Side-chain recognition of SdhE by a nanobody

The target is SdhE, an FAD assembly factor from Gammaproteobacteria, and the binder is a 122-residue nanobody.

Target sequence: MRELDRLLERWLEQGWRASPTDEREAFLRLLDSEDDRLWKWFLGHERSDDPQVDALVQRIRSLPH

Starting design: AVQLQASGGGFVQPGGSLRLSCAASGFTHILSVIGWFRQAPGKEREFVSAIELGSGITYYADSVKGRFTISRDNSKNTVYLQMNSLRAEDTATYYCAAALVPSIAESEFVYWGQGTQVTVSS

Predicted starting complex, target first:
């Protein structure tokens, strides 16, 4: 999961400070997910059924490398 | 998920010492700060001490400086709070907490452990 960890850390650097409370809570729910589900979401193989988590996944996927 | 387990509380006389431990488990590599807060009955929760896990920078509330020391054991993902020269006003439930960004503002601490009780009384 090294690439996933890098994406999460970059979002913490770039997005966390400006995030509203509901987005921060969605990120914590995202972190509570099992690693294989996180991997499927970030590869685009599966979508979260939580709309706020799904929106956050798509935003993180779109961050500059 | 991240879980925090606080331990080491107890009953001690004024002037005594205790060492609190906060063990972090789960997805801990994204944690930036671990710290301690305390709350006495009927009072607001207050900051006690924190340590930045990457840099090792430590922070202390003025009320505990010189008496409390925060440290870490990187091999076990454990943070310790050594409490010396304890006073009655240190009586509280002590909570360990973790933040994902390098900040000691209470609102930035997003993971919270169960409390451990510290009682300082004659």
């Amino acid at each position: 999961m090294r690439e996933l960890d890098r994406l999460l850390e970059r979002w913490l650097e770039q997005g966390w400070r400006a995030s509203p409370t509901d987005e921060r809570e969605a990120f914590l729910r995202l972190l509570d997910s099992e690693d294989d589900r996180l991997w499927k979401w970030f590869l685009g193989h599966e979508r979260s059924d939580d709309p706020q988590v799904d929106a956050l996944v798509q935003r993180i996927r779109s961050l500059p490398h | 998920a991240v879980q925090l387990q606080a331990s080491g509380g107890g009953f001690v006389q004024p002037g005594g010492s205790l060492r609190l431990s906060c063990a972090a488990s789960g997805f801990t590599h994204i944690l930036s700060v671990i710290g301690w807060f305390r709350q006495a009955p009927g009072k607001e929760r207050e900051f006690v001490s924190a340590i930045e896990l990457g840099s090792g920078i430590t922070y202390y509330a003025d009320s505990v400086k010189g008496r409390f020391t925060i440290s870490r054991d990187n091999s076990k993902n454990t943070v310790y709070l050594q409490m010396n020269s304890l006073r009655a006003e240190d009586t509280a439930t002590y909570y360990c907490a973790a933040a994902l960004v390098p900040s000691i503002a209470e609102s930035e601490f997003v993971y919270w452990g169960q409390g451990t009780q510290v009682t300082v009384s004659s």

All structures and binding outcomes here are computed predictions, not measurements. Residues are numbered sequentially along each chain, without an antibody numbering scheme.

The starting design sits on a largely helical surface. From CDR1, its Phe27 rests on target Leu8 and Leu31, Ile30 meets target Leu12, and His29 hydrogen-bonds to target Asp5. From CDR3, Leu100, Val101, Glu108 and Val110 gather around target Trp16, with Glu108 also reaching target Arg24. Framework Ala1 forms a main-chain hydrogen bond with target Leu31 and leans on target Asp32. Each round changes the working design, meaning the best binder so far, and is judged against it.

1. Glu108→Trp replaces an acid that hydrogen-bonds to target Trp16 and forms a salt bridge with target Arg24. The change is predicted to be very harmful. The variant cannot be placed reliably on the target, plausibly because a bulky, neutral indole cannot do the work of a carboxylate.

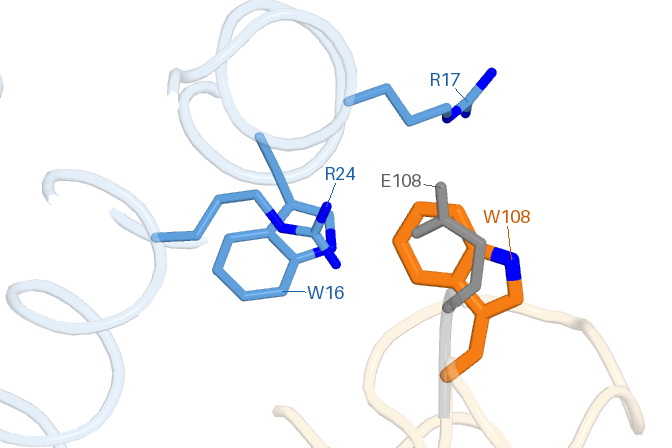
Glu108→Trp near target Trp16, Arg17 and Arg24, with the old side chain gray, the new one orange and target residues blue. The close-ups each come from a single predicted structure, whose polar contacts are dashed; the discussion ignores those that don't recur across predictions.

2. Tyr111→Phe removes the hydroxyl from a CDR3 ring that only grazes target Leu28 and Leu31. The variant is predicted to bind worse. Its placement is uncertain, and those faint contacts do not explain why the hydroxyl should matter.

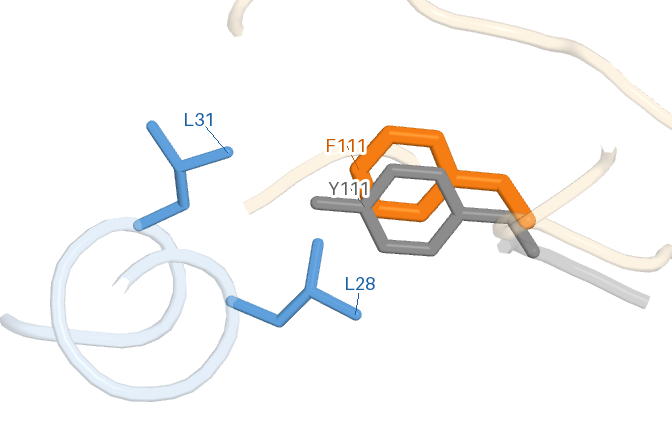
Tyr111→Phe beside target Leu28 and Leu31.

3. Tyr111→Trp enlarges the same ring at the fringe of target Leu28 and Leu31. The predicted effect is strongly negative. No dependable binding geometry emerges, so the preference for tyrosine over both other aromatics remains unexplained.

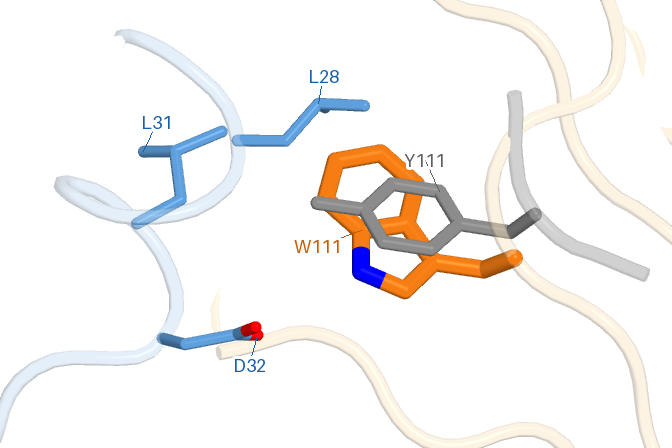
Tyr111→Trp beside target Leu28, Leu31 and Asp32.

4. Glu108→Lys + Val110→Pro alters both the partner of target Trp16 and Arg24 and a valine lying against target Trp16 and Leu28. The pair scores far below the working design. The modelled complex is unreliable. Lysine may repel the arginine and proline may distort the loop, but their effects cannot be separated.

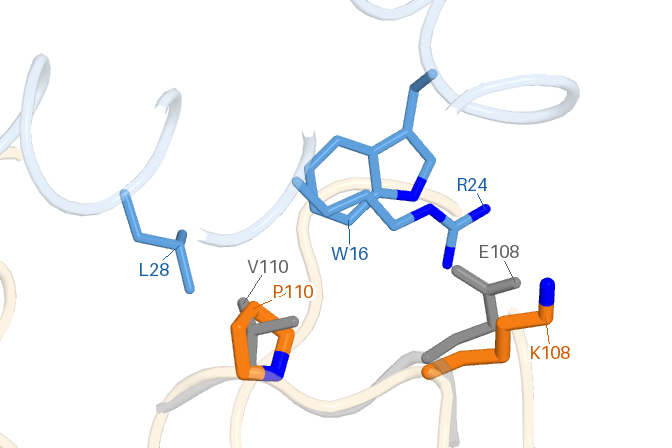
Glu108→Lys + Val110→Pro overlaid on the earlier design's pose, with target Trp16, Arg24 and Leu28.

5. Ile30→Leu moves the branch point of a CDR1 side chain that touches target Leu12. The change is predicted to be helpful and enters the working design. Leu30 keeps that contact and also reaches target Leu8, Glu9 and Leu31, although binder Ala1 slips off target Asp32. Branching farther from the backbone probably lets it settle more fully among the target's leucines.

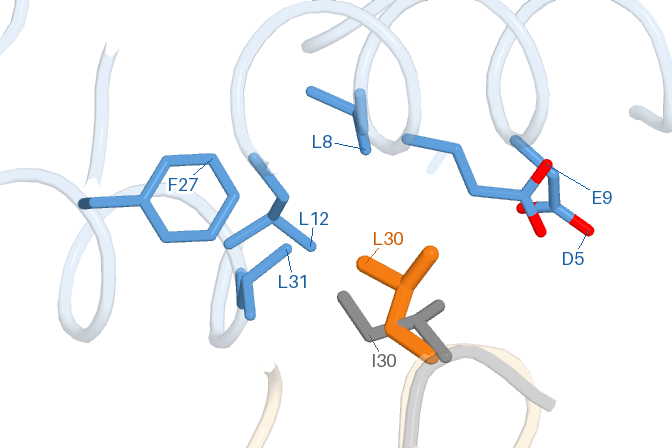
Ile30→Leu among target Leu8, Glu9, Leu12 and Leu31.

6. Val101→Ile + Ser103→Asp extends a valine resting on target Trp16 and puts a charge at a CDR3 position with no lasting target contact. The variant is predicted to bind better, and both changes are kept. Ile101 spreads across target Leu12, Trp16 and Arg17, while Asp103 forms a salt bridge with that arginine. Added packing and charge pairing may both contribute.

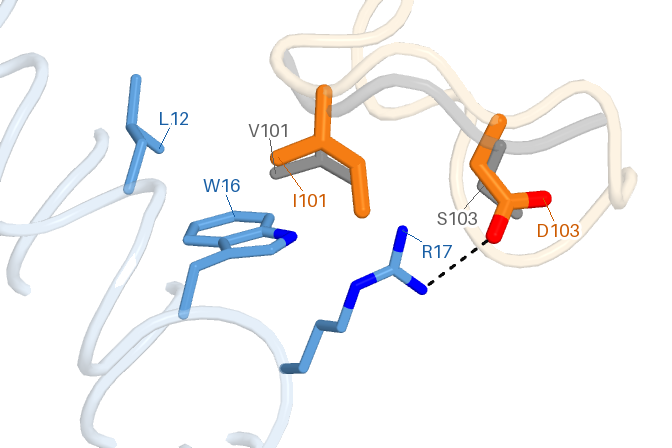
Val101→Ile + Ser103→Asp with target Leu12, Trp16 and Arg17.

7. Leu100→Ile reshapes a side chain nestled against the target's Leu12, Trp16 and Phe27. It scores far below the working design. Isoleucine meets the same residues, so the contacts alone give no explanation. Branching next to the backbone may spoil the fit or strain CDR3.

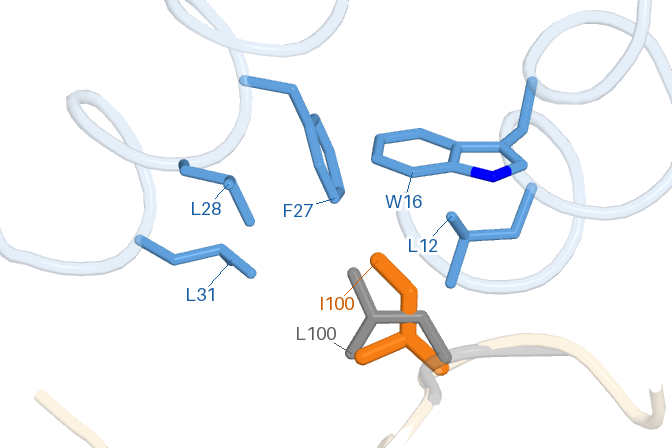
Leu100→Ile among target Leu12, Trp16, Phe27, Leu28 and Leu31.

8. Ile101→Trp puts an indole where isoleucine spans target Leu12, Trp16 and Arg17. This is predicted to be very harmful. Tryptophan retains target Trp16 and Arg17 but loses Leu12, and the salt bridge from binder Asp103 disappears. The large ring probably disturbs the arrangement around the arginine.

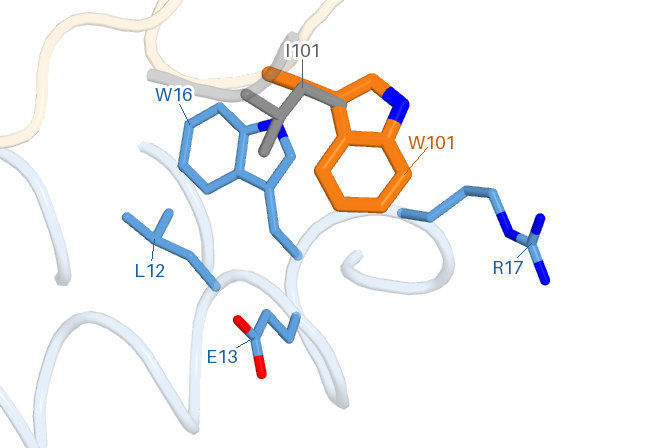
Ile101→Trp near target Leu12, Glu13, Trp16 and Arg17.

9. Asp103→Asn turns the acid paired with target Arg17 into an amide. The predicted effect is negative. Asn103 makes no persistent contact with the target. Since the side chains are similar in size, charge is the likely source of the aspartate's value.

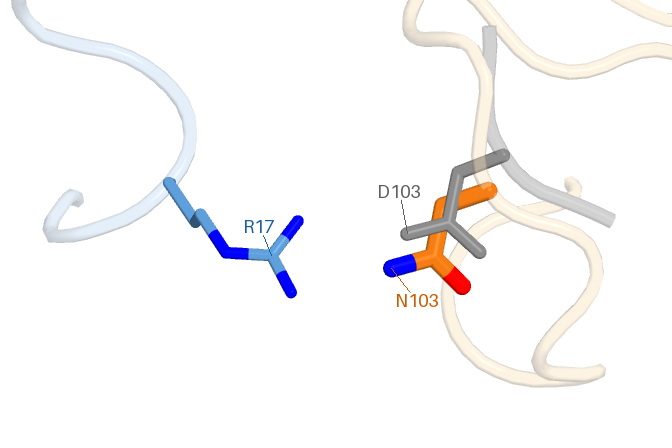
Asp103→Asn beside target Arg17.

10. Leu100→Ala trims the residue lying on the target's Leu12, Trp16 and Phe27 to a methyl group. The variant is predicted to bind much worse. It finds no well-defined position, probably because alanine leaves this hydrophobic patch poorly filled.

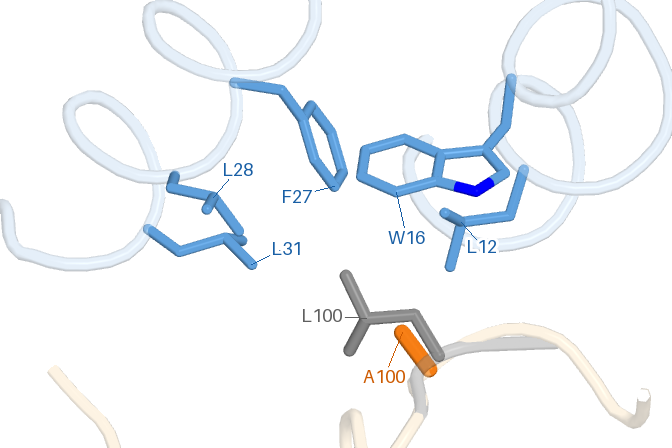
Leu100→Ala overlaid on the earlier design's pose, with target Leu12, Trp16 and Phe27.

11. Tyr111→Trp returns in the present working design, where the tyrosine rests on target Leu28. The change is predicted to be harmful. The indole touches both target Leu28 and Leu31, so wider contact is no guarantee of a better design, and the cause of the loss is unclear.

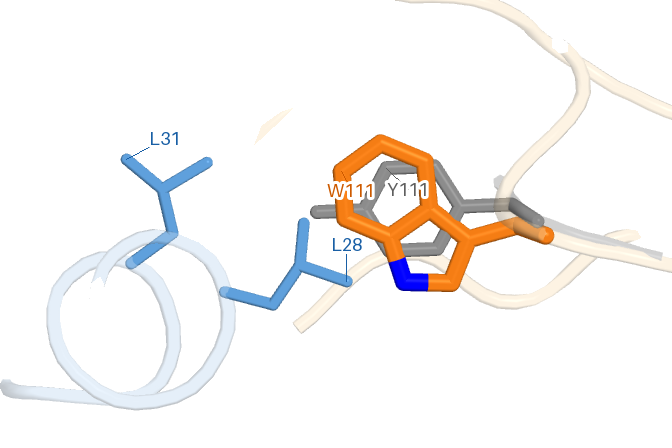
Tyr111→Trp against target Leu28 and Leu31.

12. Ser107→Phe places a ring where a small CDR3 residue just brushes target Arg24. The predicted effect is strongly negative. With no trustworthy complex to inspect, one possibility is that the added bulk upsets the loop beside binder Glu108.

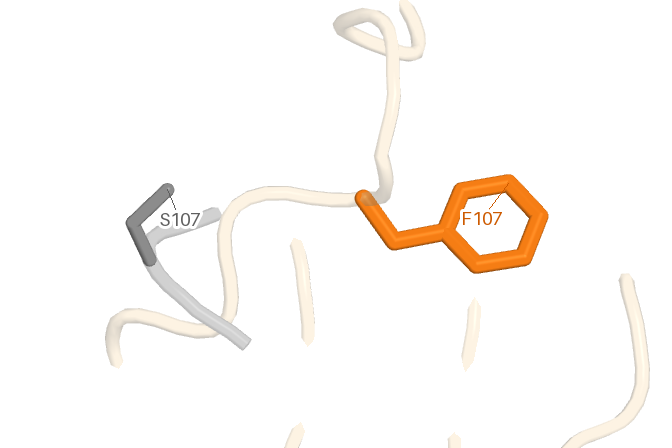
Ser107→Phe overlaid on the earlier design's pose, with no target residue near enough to draw.

13. Phe27→Ile exchanges the binder's CDR1 ring, now resting on target Leu31, for a smaller aliphatic group. It is predicted to be harmless but no clear help, so phenylalanine stays. Isoleucine holds the same contact, suggesting that an aromatic ring is not required.

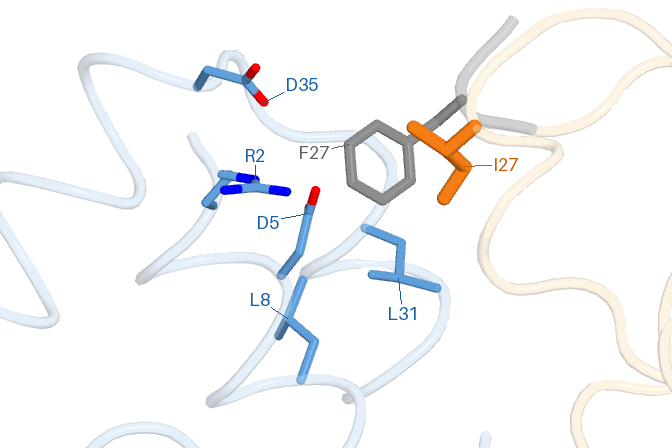
Binder Phe27→Ile near target Leu8, Leu31 and Asp35.

14. His29→Ser + Ser55→Asp replaces a histidine that lies against and hydrogen-bonds to target Asp5, along with a CDR2 serine lacking any regular target partner. The pair scores about level with the working design and is not kept. Ser29 preserves the hydrogen bond and Asp55 remains unengaged, which may explain why little changes.

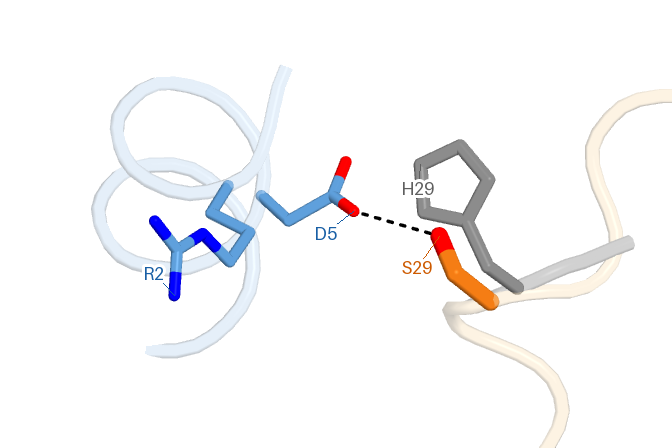
His29→Ser near target Arg2 and Asp5.

15. Ser107→Phe + Val110→Thr changes the serine skimming target Arg24 and the valine against target Trp16 and Leu28. Together they are predicted to be very harmful. The binding geometry is unresolved. A hydroxyl may suit the valine's nonpolar site poorly, but Ser107→Phe alone is already very harmful in the predictions, so threonine cannot be blamed.

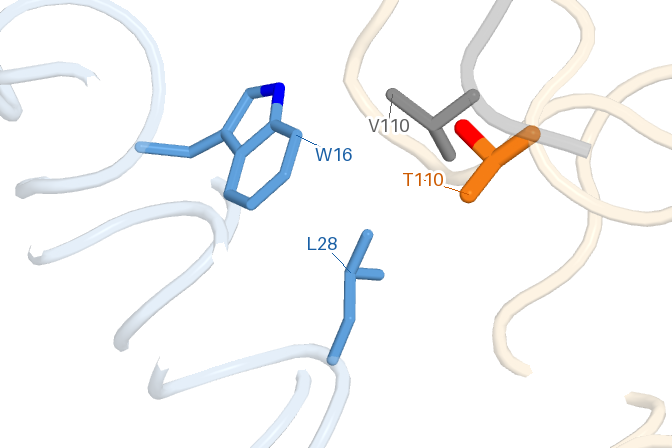
Val110→Thr beside target Trp16 and Leu28.

16. Phe27→Arg gives the binder a long, positive side chain in place of the ring on target Leu31. The variant scores above the working design and replaces it. Arg27 still lies on target Leu31, hydrogen-bonds to the backbone of target Leu31 and Ser33, and forms a salt bridge with target Asp35. Binder Leu30 loses touch with target Glu9, but the new polar contacts appear to outweigh this.

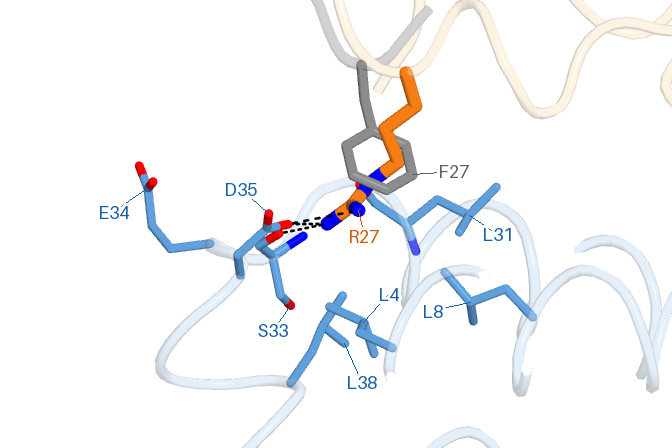
Binder Phe27→Arg with target Leu31, Ser33 and Asp35.

17. Ile101→Leu shifts the branching of a residue that now contacts target Trp16 and Arg17. The variant is predicted to bind much worse. Leucine has the same partners, leaving the loss unexplained by contacts. Taken with the tryptophan result, it suggests a preference for a compact side chain branched near the backbone.

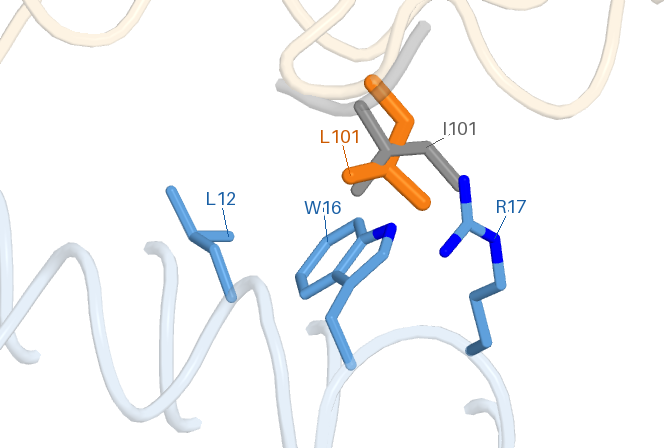
Ile101→Leu near target Leu12, Trp16 and Arg17.

18. Asp103→Glu lengthens the acid that pairs with target Arg17. The predicted effect is neutral, and aspartate is retained. Glutamate keeps the salt bridge and also lies along the arginine, so charge seems to matter more than length.

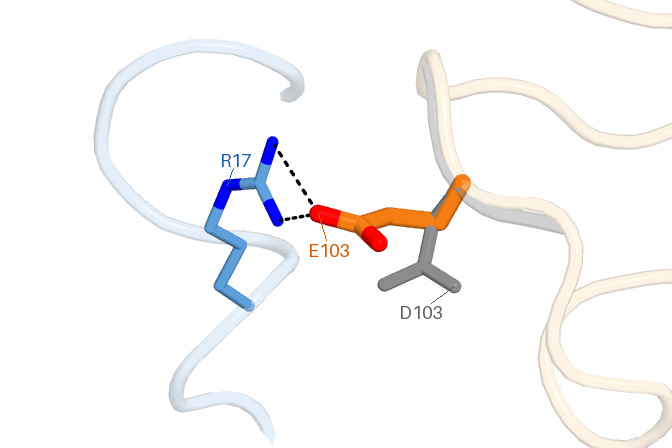
Asp103→Glu beside target Arg17.

The best design overall carries Phe27→Arg + Ile30→Leu + Val101→Ile + Ser103→Asp. It is predicted to bind far better than the starting design, and its interface is modelled with confidence.

Final design: AVQLQASGGGFVQPGGSLRLSCAASGRTHLLSVIGWFRQAPGKEREFVSAIELGSGITYYADSVKGRFTISRDNSKNTVYLQMNSLRAEDTATYYCAAALIPDIAESEFVYWGQGTQVTVSS

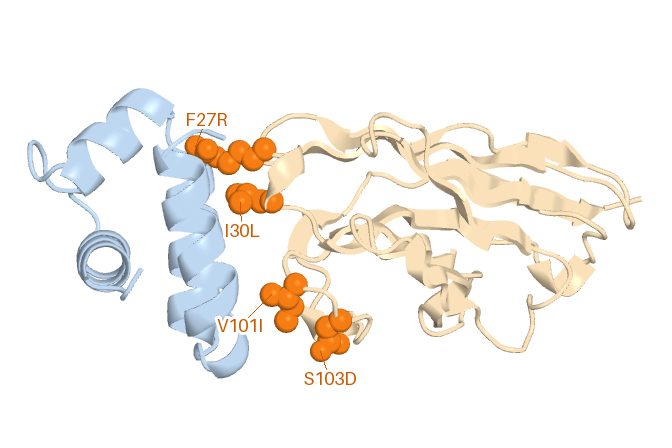
The final complex, with the target pale blue, the binder pale orange and side chains that differ from the start as orange spheres.

The predictions favor a binder that fits aliphatic side chains around target Trp16 and the nearby leucines: leucine at binder positions 30 and 100, isoleucine at 101, and the retained valine at 110, which is never varied alone. Shape matters here, since leucine and isoleucine are not interchangeable at 30, 100 or 101.

Around that core they favor complementary charges: binder Arg27 for target Asp35, either acid at 103 for target Arg17, and Glu108 for target Arg24. Binder position 29 appears to accept histidine or serine as a hydrogen-bond partner for target Asp5. They argue against shrinking the binder's Leu100, removing the negative charge at 103 or 108, placing large aromatics at 101, 107 or 108, and exchanging Tyr111 for phenylalanine or tryptophan.